A minibinder against Cmr5

Our starting design is a 70-residue helical minibinder that sits against a largely helical patch of Cmr5, a type III-B CRISPR module-associated protein from Euryarchaeota.

The target sequence: MRTLEQIRAEFAYKKINEVKGKPFESEYARYVKNASAMILINGLGNTLAFYLSKSKKKDDESEEENAYSTLYKHINEWLNERCFCSGDAIEWIIETDSTKVFQVTQDVLALLNWMKKFAKATLKEDEDGR

The starting binder: SSEKFKEAVKKIYDAFIEGGGKNVPEIMKALREFVKDFDMPVDEERLKRYNTKKSVETLLSRLYFAVVLQ

A model of the two together, with the target as the first chain:
């Protein structure tokens, strides 16, 4: 039987490897490292809403695969894997008691600790510079 | 970048400690500027809840641990 921390680490490792090699790899690495601070200051719901608002291409309003949409998706997938919600994370947060959202938020923060460690170890953040 | 983010959090934390926890309005002003400087959304209703020494201490300690020490 695996501990919850082992399950978080496995999920985080898999998700970071999905980002490796993507055009938005460096942006994702930056955003995932700052995600805990964003959540602590603004709450999980406002943070996810912010990521969603940034997931569209500017000039045409279409959905795109970018660092923000991917980070939103990864957090949402974790909430689904944990059986906290079965669909969209923001819709779930809107309808869910604040005490439960607080508990789920602590779980997400624990996941992000692993994701940021693997992002530091695996993802290219900056360019060049020697 | 990451180093500027860490420095900003550390500066706010250190100012709170040096003020003996009595400088809540000054710290919250600095935190609002931090949020703006790093393109984070501002949730004024949530920020209003950080209006006591204990609530600010809790927030800043968690931020310091998450950002500076991790």
């Amino acid at each position: 039987m695996r501990t919850l921390e082992q399950i978080r680490a496995e999920f985080a490792y898999k998700k970071i490897n999905e980002v490796k090699g993507k055009p938005f790899e460096s942006e994702y690495a930056r955003y995932v490292k700052n995600a805990s601070a964003m959540i602590l200051i603004n709450g999980l719901g406002n943070t996810l809403a912010f990521y969603l608002s940034k997931s569209k291409k500017k000039d045409d309003e279409s959905e795109e695969e970018n660092a923000y949409s991917t980070l939103y998706k990864h957090i949402n997938e974790w909430l689904n894997e944990r059986c906290f919600c079965s669909g969209d994370a923001i819709e779930w947060i809107i309808e869910t008691d604040s005490t439960k959202v607080f508990q789920v938020t602590q779980d997400v923060l624990a996941l992000l600790n692993w994701m940021k460690k693997f992002a530091k170890a695996t993802l290219k953040e900056d360019e060049d510079g020697r | 970048s990451s180093e500027k983010f860490k420095e900003a959090v550390k500066k706010i934390y250190d100012a709170f400690i040096e003020g003996g926890g009595k400088n809540v309005p000054e710290i919250m002003k600095a935190l609002r500027e931090f949020v703006k400087d790093f393109d984070m959304p501002v949730d004024e209703e949530r920020l209003k809840r950080y209006n006591t020494k204990k609530s600010v201490e809790t927030l800043l300690s968690r931020l310091y641990f998450a950002v500076v020490l991790q």

Every structure and outcome here comes from computation, with nothing measured at the bench.

The binder's F34, V35 and L63 gather around target I41, while its L59, R62 and L63 cover target L40. A binder loop lays M40 and P41 against target M38 and makes hydrogen bonds to target N42 and N46. Nearby, binder R46 and Y50 hydrogen-bond to the target's backbone. Each mutant is built on the best design so far, which we call the parent.

In the F5M, L47M mutant, predicted recognition of the target is better. In helix 1, M5 keeps target N34 but loses A37, and in helix 3, M47 only grazes target I41, as leucine did. The gains lie elsewhere: binder M40 reaches target A37, and binder Y50 and L59 engage target I41. The binder may be settling differently, though neither mutation can take the credit alone. This becomes the parent.

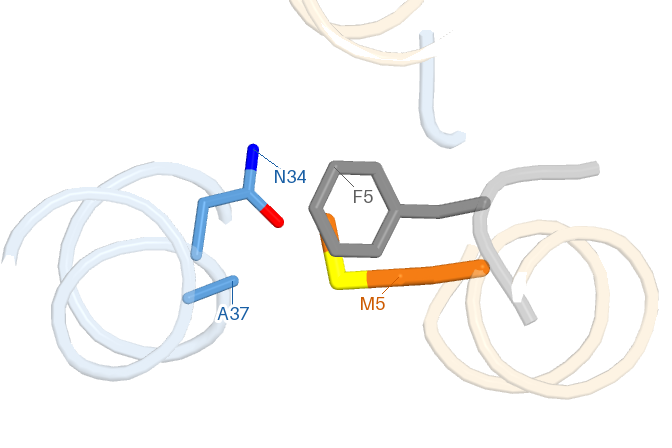
F5M beside target N34 and A37, with the old side chain gray, the new one orange and target residues blue. The close-ups each come from a single predicted structure, whose polar contacts are dashed; only those that persist from model to model count as bonds in the text.

R46K and Q70A, placed in the parent, shift predicted binding unfavorably. Lysine in helix 3 still rests on target N42 but lacks arginine's hydrogen bond to its backbone. At the binder's tail, alanine gives up a faint contact with target K116. Either loss could matter.

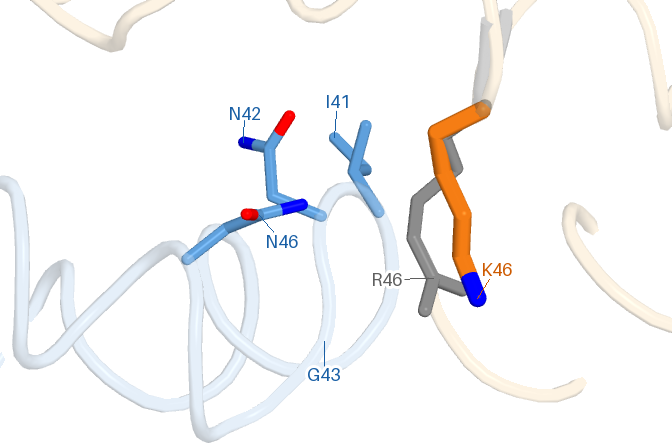
R46K with target I41, N42, G43 and N46.

Against the parent, L31H with Y50E is computed to be far worse. Binder L31 brushed target I41, and Y50 bonded to that residue's backbone. The mutant cannot be placed reliably, so we can only infer that polar or charged groups suit this greasy neighborhood poorly.

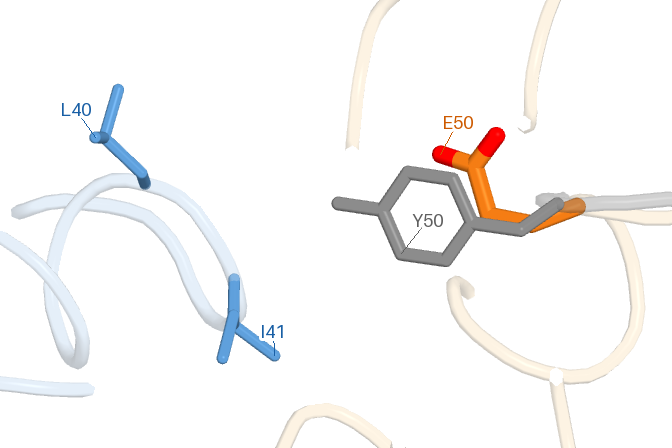
Y50E, laid onto the parent's pose, with target L40 and I41.

Introduced into this binder, D37E and L63F are a large setback for predicted binding. Binder D37 had no lasting contact, whereas L63, in helix 4, fitted against target A37 and I41. No dependable pose emerges, and crowding by the larger ring is a plausible cause.

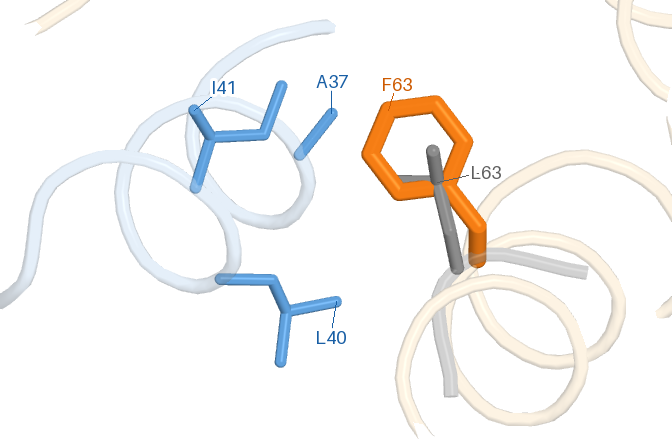
L63F with target A37, L40 and I41.

For K4A with Q70T, the prediction is worse binding. Alanine removes the salt bridge from the binder's first helix to target D128, while threonine skims target N113 and K116 much as glutamine did. The lost charge pair seems the likelier explanation.

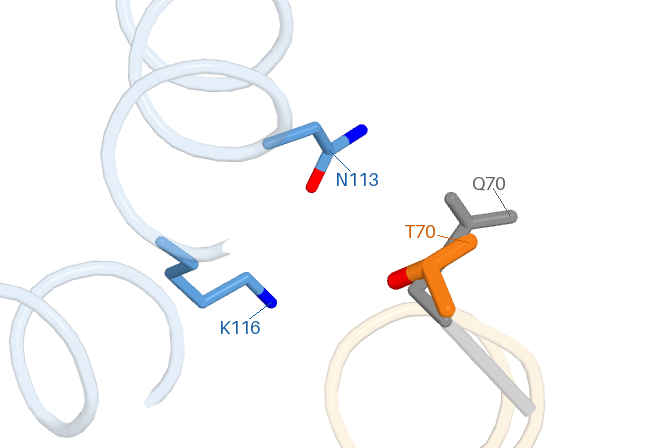
Q70T with target N113 and K116.

In the L31F, F34Y mutant, modelled recognition is far poorer. Both positions lie in helix 2, where F34 pressed on target I41 and L31 just reached it. Extra bulk and a hydroxyl may be hard to accommodate there, but we have no trustworthy arrangement to inspect.

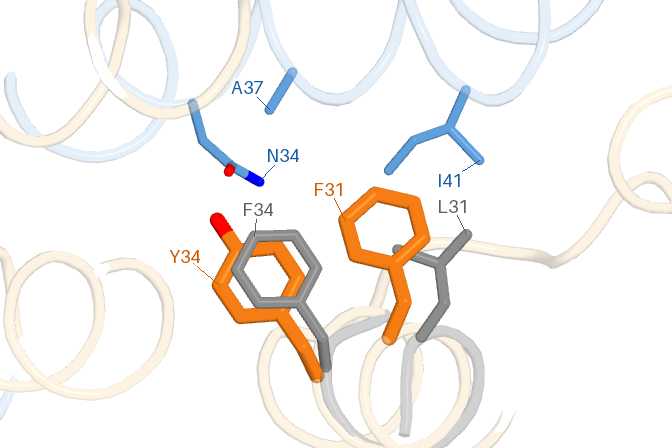
L31F and F34Y with target N34, A37 and I41.

Putting R46L and L59P into the parent shifts expected binding sharply for the worse, and the pose becomes uncertain. Leucine cannot reproduce arginine's side-chain hydrogen bond to target N42. Proline replaces a leucine that lay against target I41 and, lacking a backbone NH, may also disrupt helix 4.

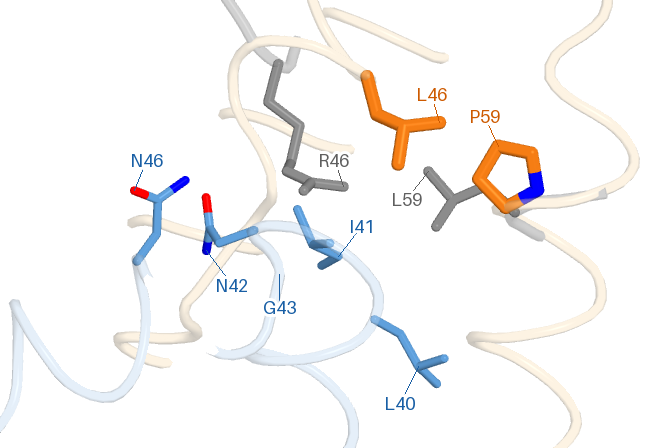
R46L and L59P, laid onto the parent's pose, with target L40, I41, N42, G43 and N46.

Compared with the parent, F34V with F38Y is predicted to be far worse. In helix 2, valine loses the ring's hold on target I41, and Y38 stays at the fringe of target N34. Binder M40 and L59 also lose hydrophobic contacts. New interactions, including a salt bridge from binder D39 to target K54, apparently cannot repay the loss of central packing.

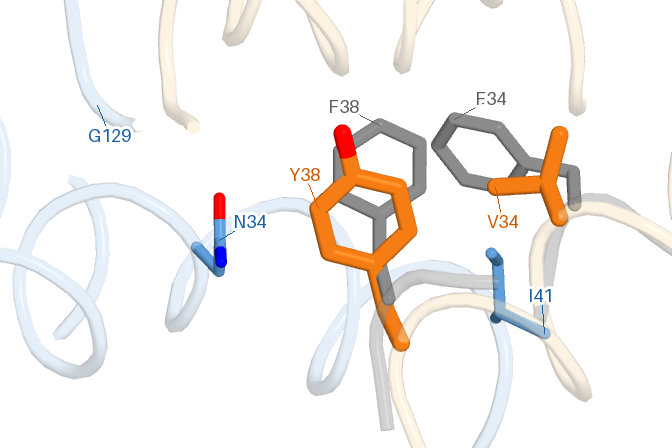
F38Y and F34V with target N34, I41 and G129.

Introduced together, K4E and P41E are a setback for computed binding. Reversing the charge at binder position 4 breaks the salt bridge to target D128. In the loop, glutamate keeps proline's backbone bond to target N42 and its contact with F50, but lets go of target M38. Both changes could contribute.

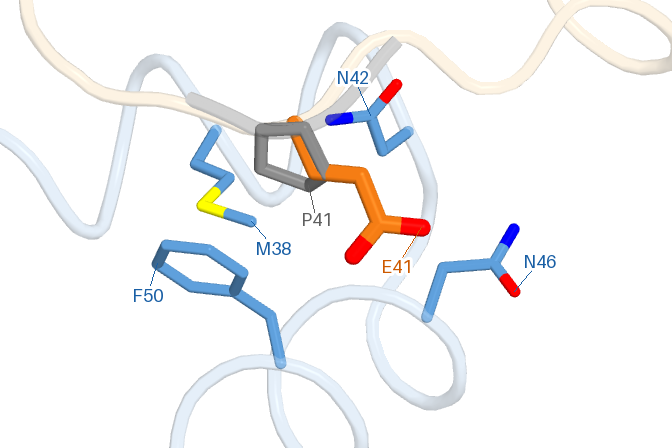
P41E with target M38, N42, N46 and F50.

For S1Q with L63Y, the call is far worse predicted binding, with no convincing pose. Binder S1 only flicked the target's tail, while L63 nestled against target A37 and I41. As with phenylalanine, we may suspect that an aromatic ring is too big for position 63.

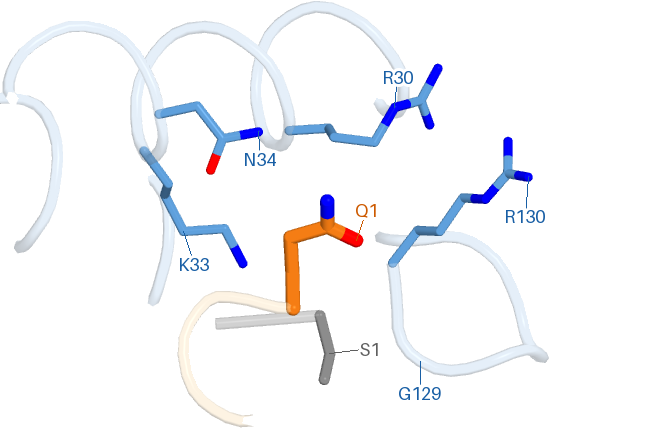
S1Q with target R30, K33, N34, G129 and R130.

In the L31F, P41E mutant, predicted recognition is far poorer, and the binder's placement is unresolved. We saw P41E give up target M38 with a smaller penalty. That casts suspicion on the bulkier F31 beside target I41, although the different partner mutations prevent a clean comparison.

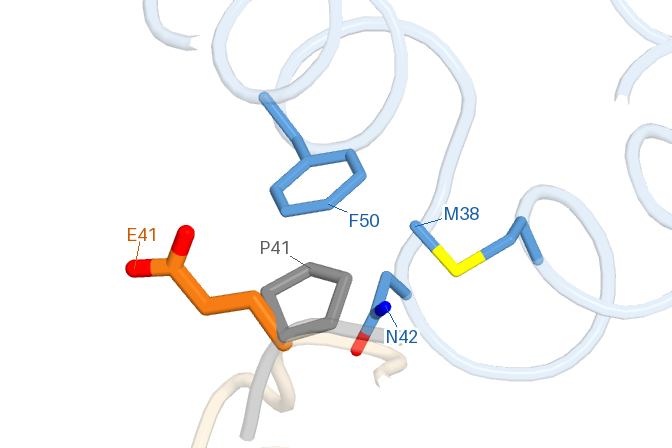
P41E with target M38, N42 and F50.

M40F and R62N, placed in the parent, shift predicted binding favorably. The loop methionine touched target A37 and M38, and phenylalanine keeps these while extending to target N34 and I41. In helix 4, asparagine stays against target L40 but loses arginine's hydrogen bond to target Q106. Broader coverage by the ring could explain the gain, though the mutations are not tested separately. Both are carried forward.

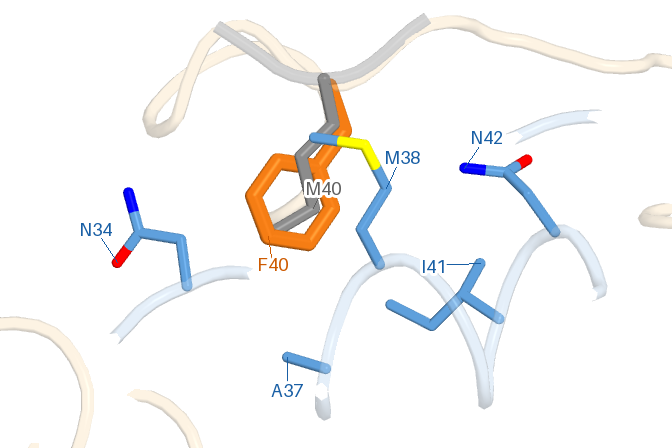
M40F with target N34, A37, M38, I41 and N42.

Against this new parent, F40L with M47Q is computed to be far worse, and no reliable complex results. Leucine may be unable to span the surface the ring covered, while glutamine puts a polar group at the edge of target I41.

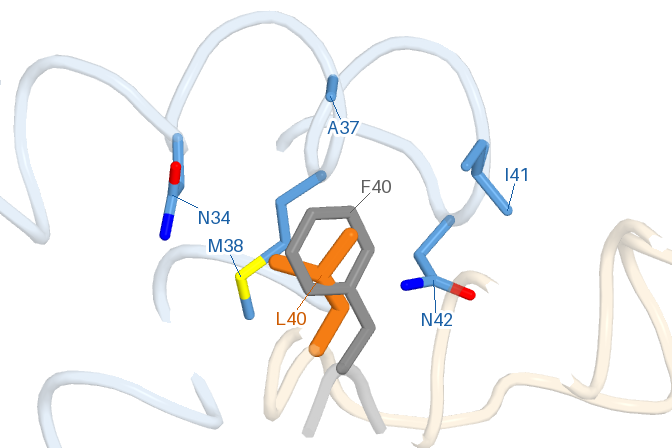
F40L with target N34, A37, M38, I41 and N42.

Introduced into the parent, V35A and R49Q improve predicted binding. Alanine in helix 2 gives up valine's contact with target I41, and position 49, in helix 3, has no stable contact before or after. Yet binder M5 and F34 now reach target A37, and the backbone of binder F38 bonds to target N34. In exchange, binder F40 leaves target N34, and binder D43 and R46 lose hydrogen bonds to target N46 and I41, respectively. Perhaps the smaller side chain lets the helices reseat. This pair joins the parent.

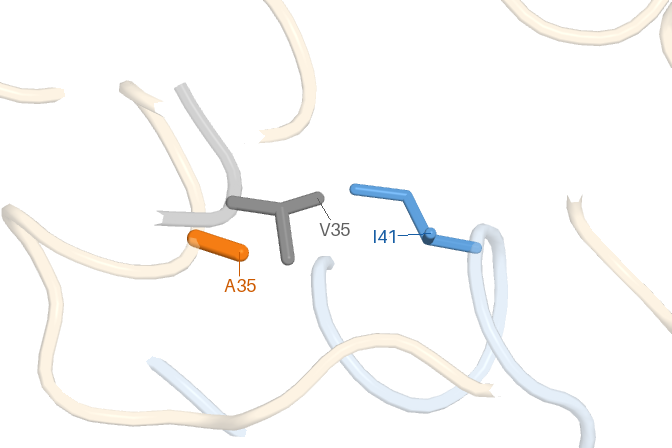
V35A with target I41.

For D39K with D43Q, the prediction is far worse binding. In the binder's loop, D39 formed a salt bridge with target R30, whereas lysine sits near the like charge of target R130. Glutamine keeps target N46 but loses the packing and backbone bond at N42. The contacts gained in the previous step vanish too, so repulsion and a shifted fit may both be involved.

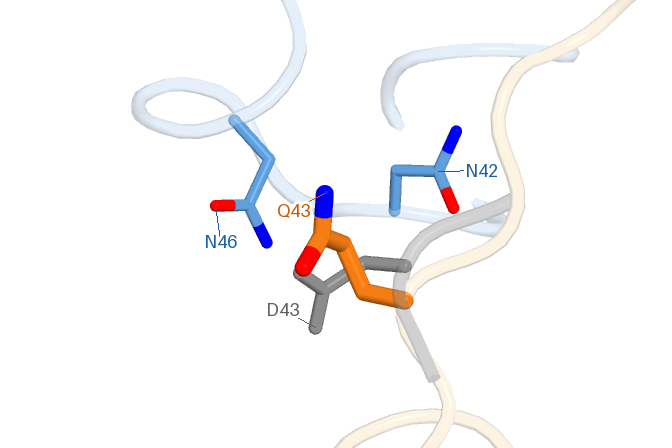
D43Q with target N42 and N46.

In the P41K, L63V mutant, expected recognition is far poorer. Lysine retains the backbone bond to target N42 but loses proline's packing against M38 and F50. The shorter valine reaches target L40 while missing A37 and I41. Thinner hydrophobic contact at both sites is a reasonable explanation, and the salt bridge to target R30 goes as well.

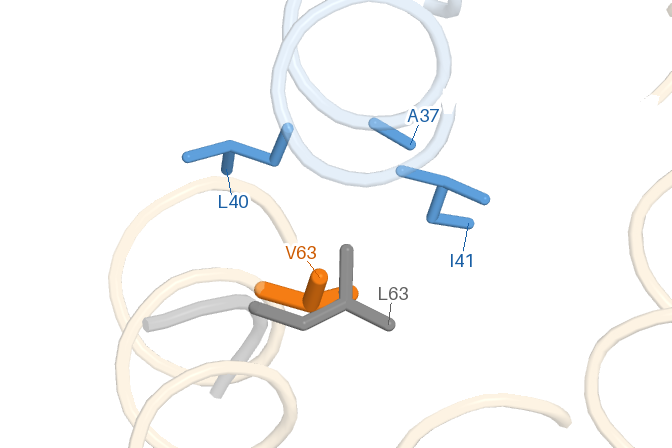
L63V with target A37, L40 and I41.

The best design overall carries F5M, V35A, M40F, L47M, R49Q and R62N. It is predicted to bind far better than the start, with a confidently modelled interface.

Its sequence: SSEKMKEAVKKIYDAFIEGGGKNVPEIMKALREFAKDFDFPVDEERMKQYNTKKSVETLLSNLYFAVVLQ

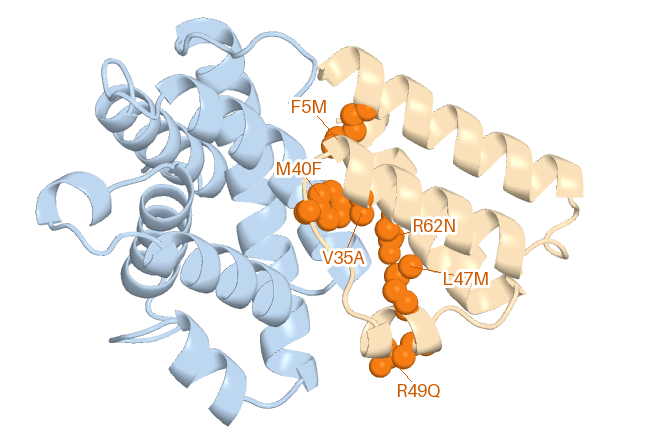
The final complex, with the target pale blue, the binder pale orange and side chains that differ from the start as orange spheres.

So what does Cmr5 want? The predictions favor a closely fitted hydrophobic cover over target A37, M38, L40 and I41. The binder supplies it with phenylalanines at 34 and 40, proline at 41 and leucines at 59 and 63, with room for a small residue at 35. Around that center, they favor binder R46 and Y50 bonding to the target's backbone, a loop whose backbone engages target N42, and an acidic residue at binder position 39 facing target R30.

Because the mutations come in pairs, single-position lessons remain inferences. Still, the predictions argue against rings at binder positions 31 and 63, against shrinking 34, 40 or 63, and against proline within helix 4. They also disfavor charged replacements for binder P41 or Y50, removing the positive charge at 4, and introducing one at 39.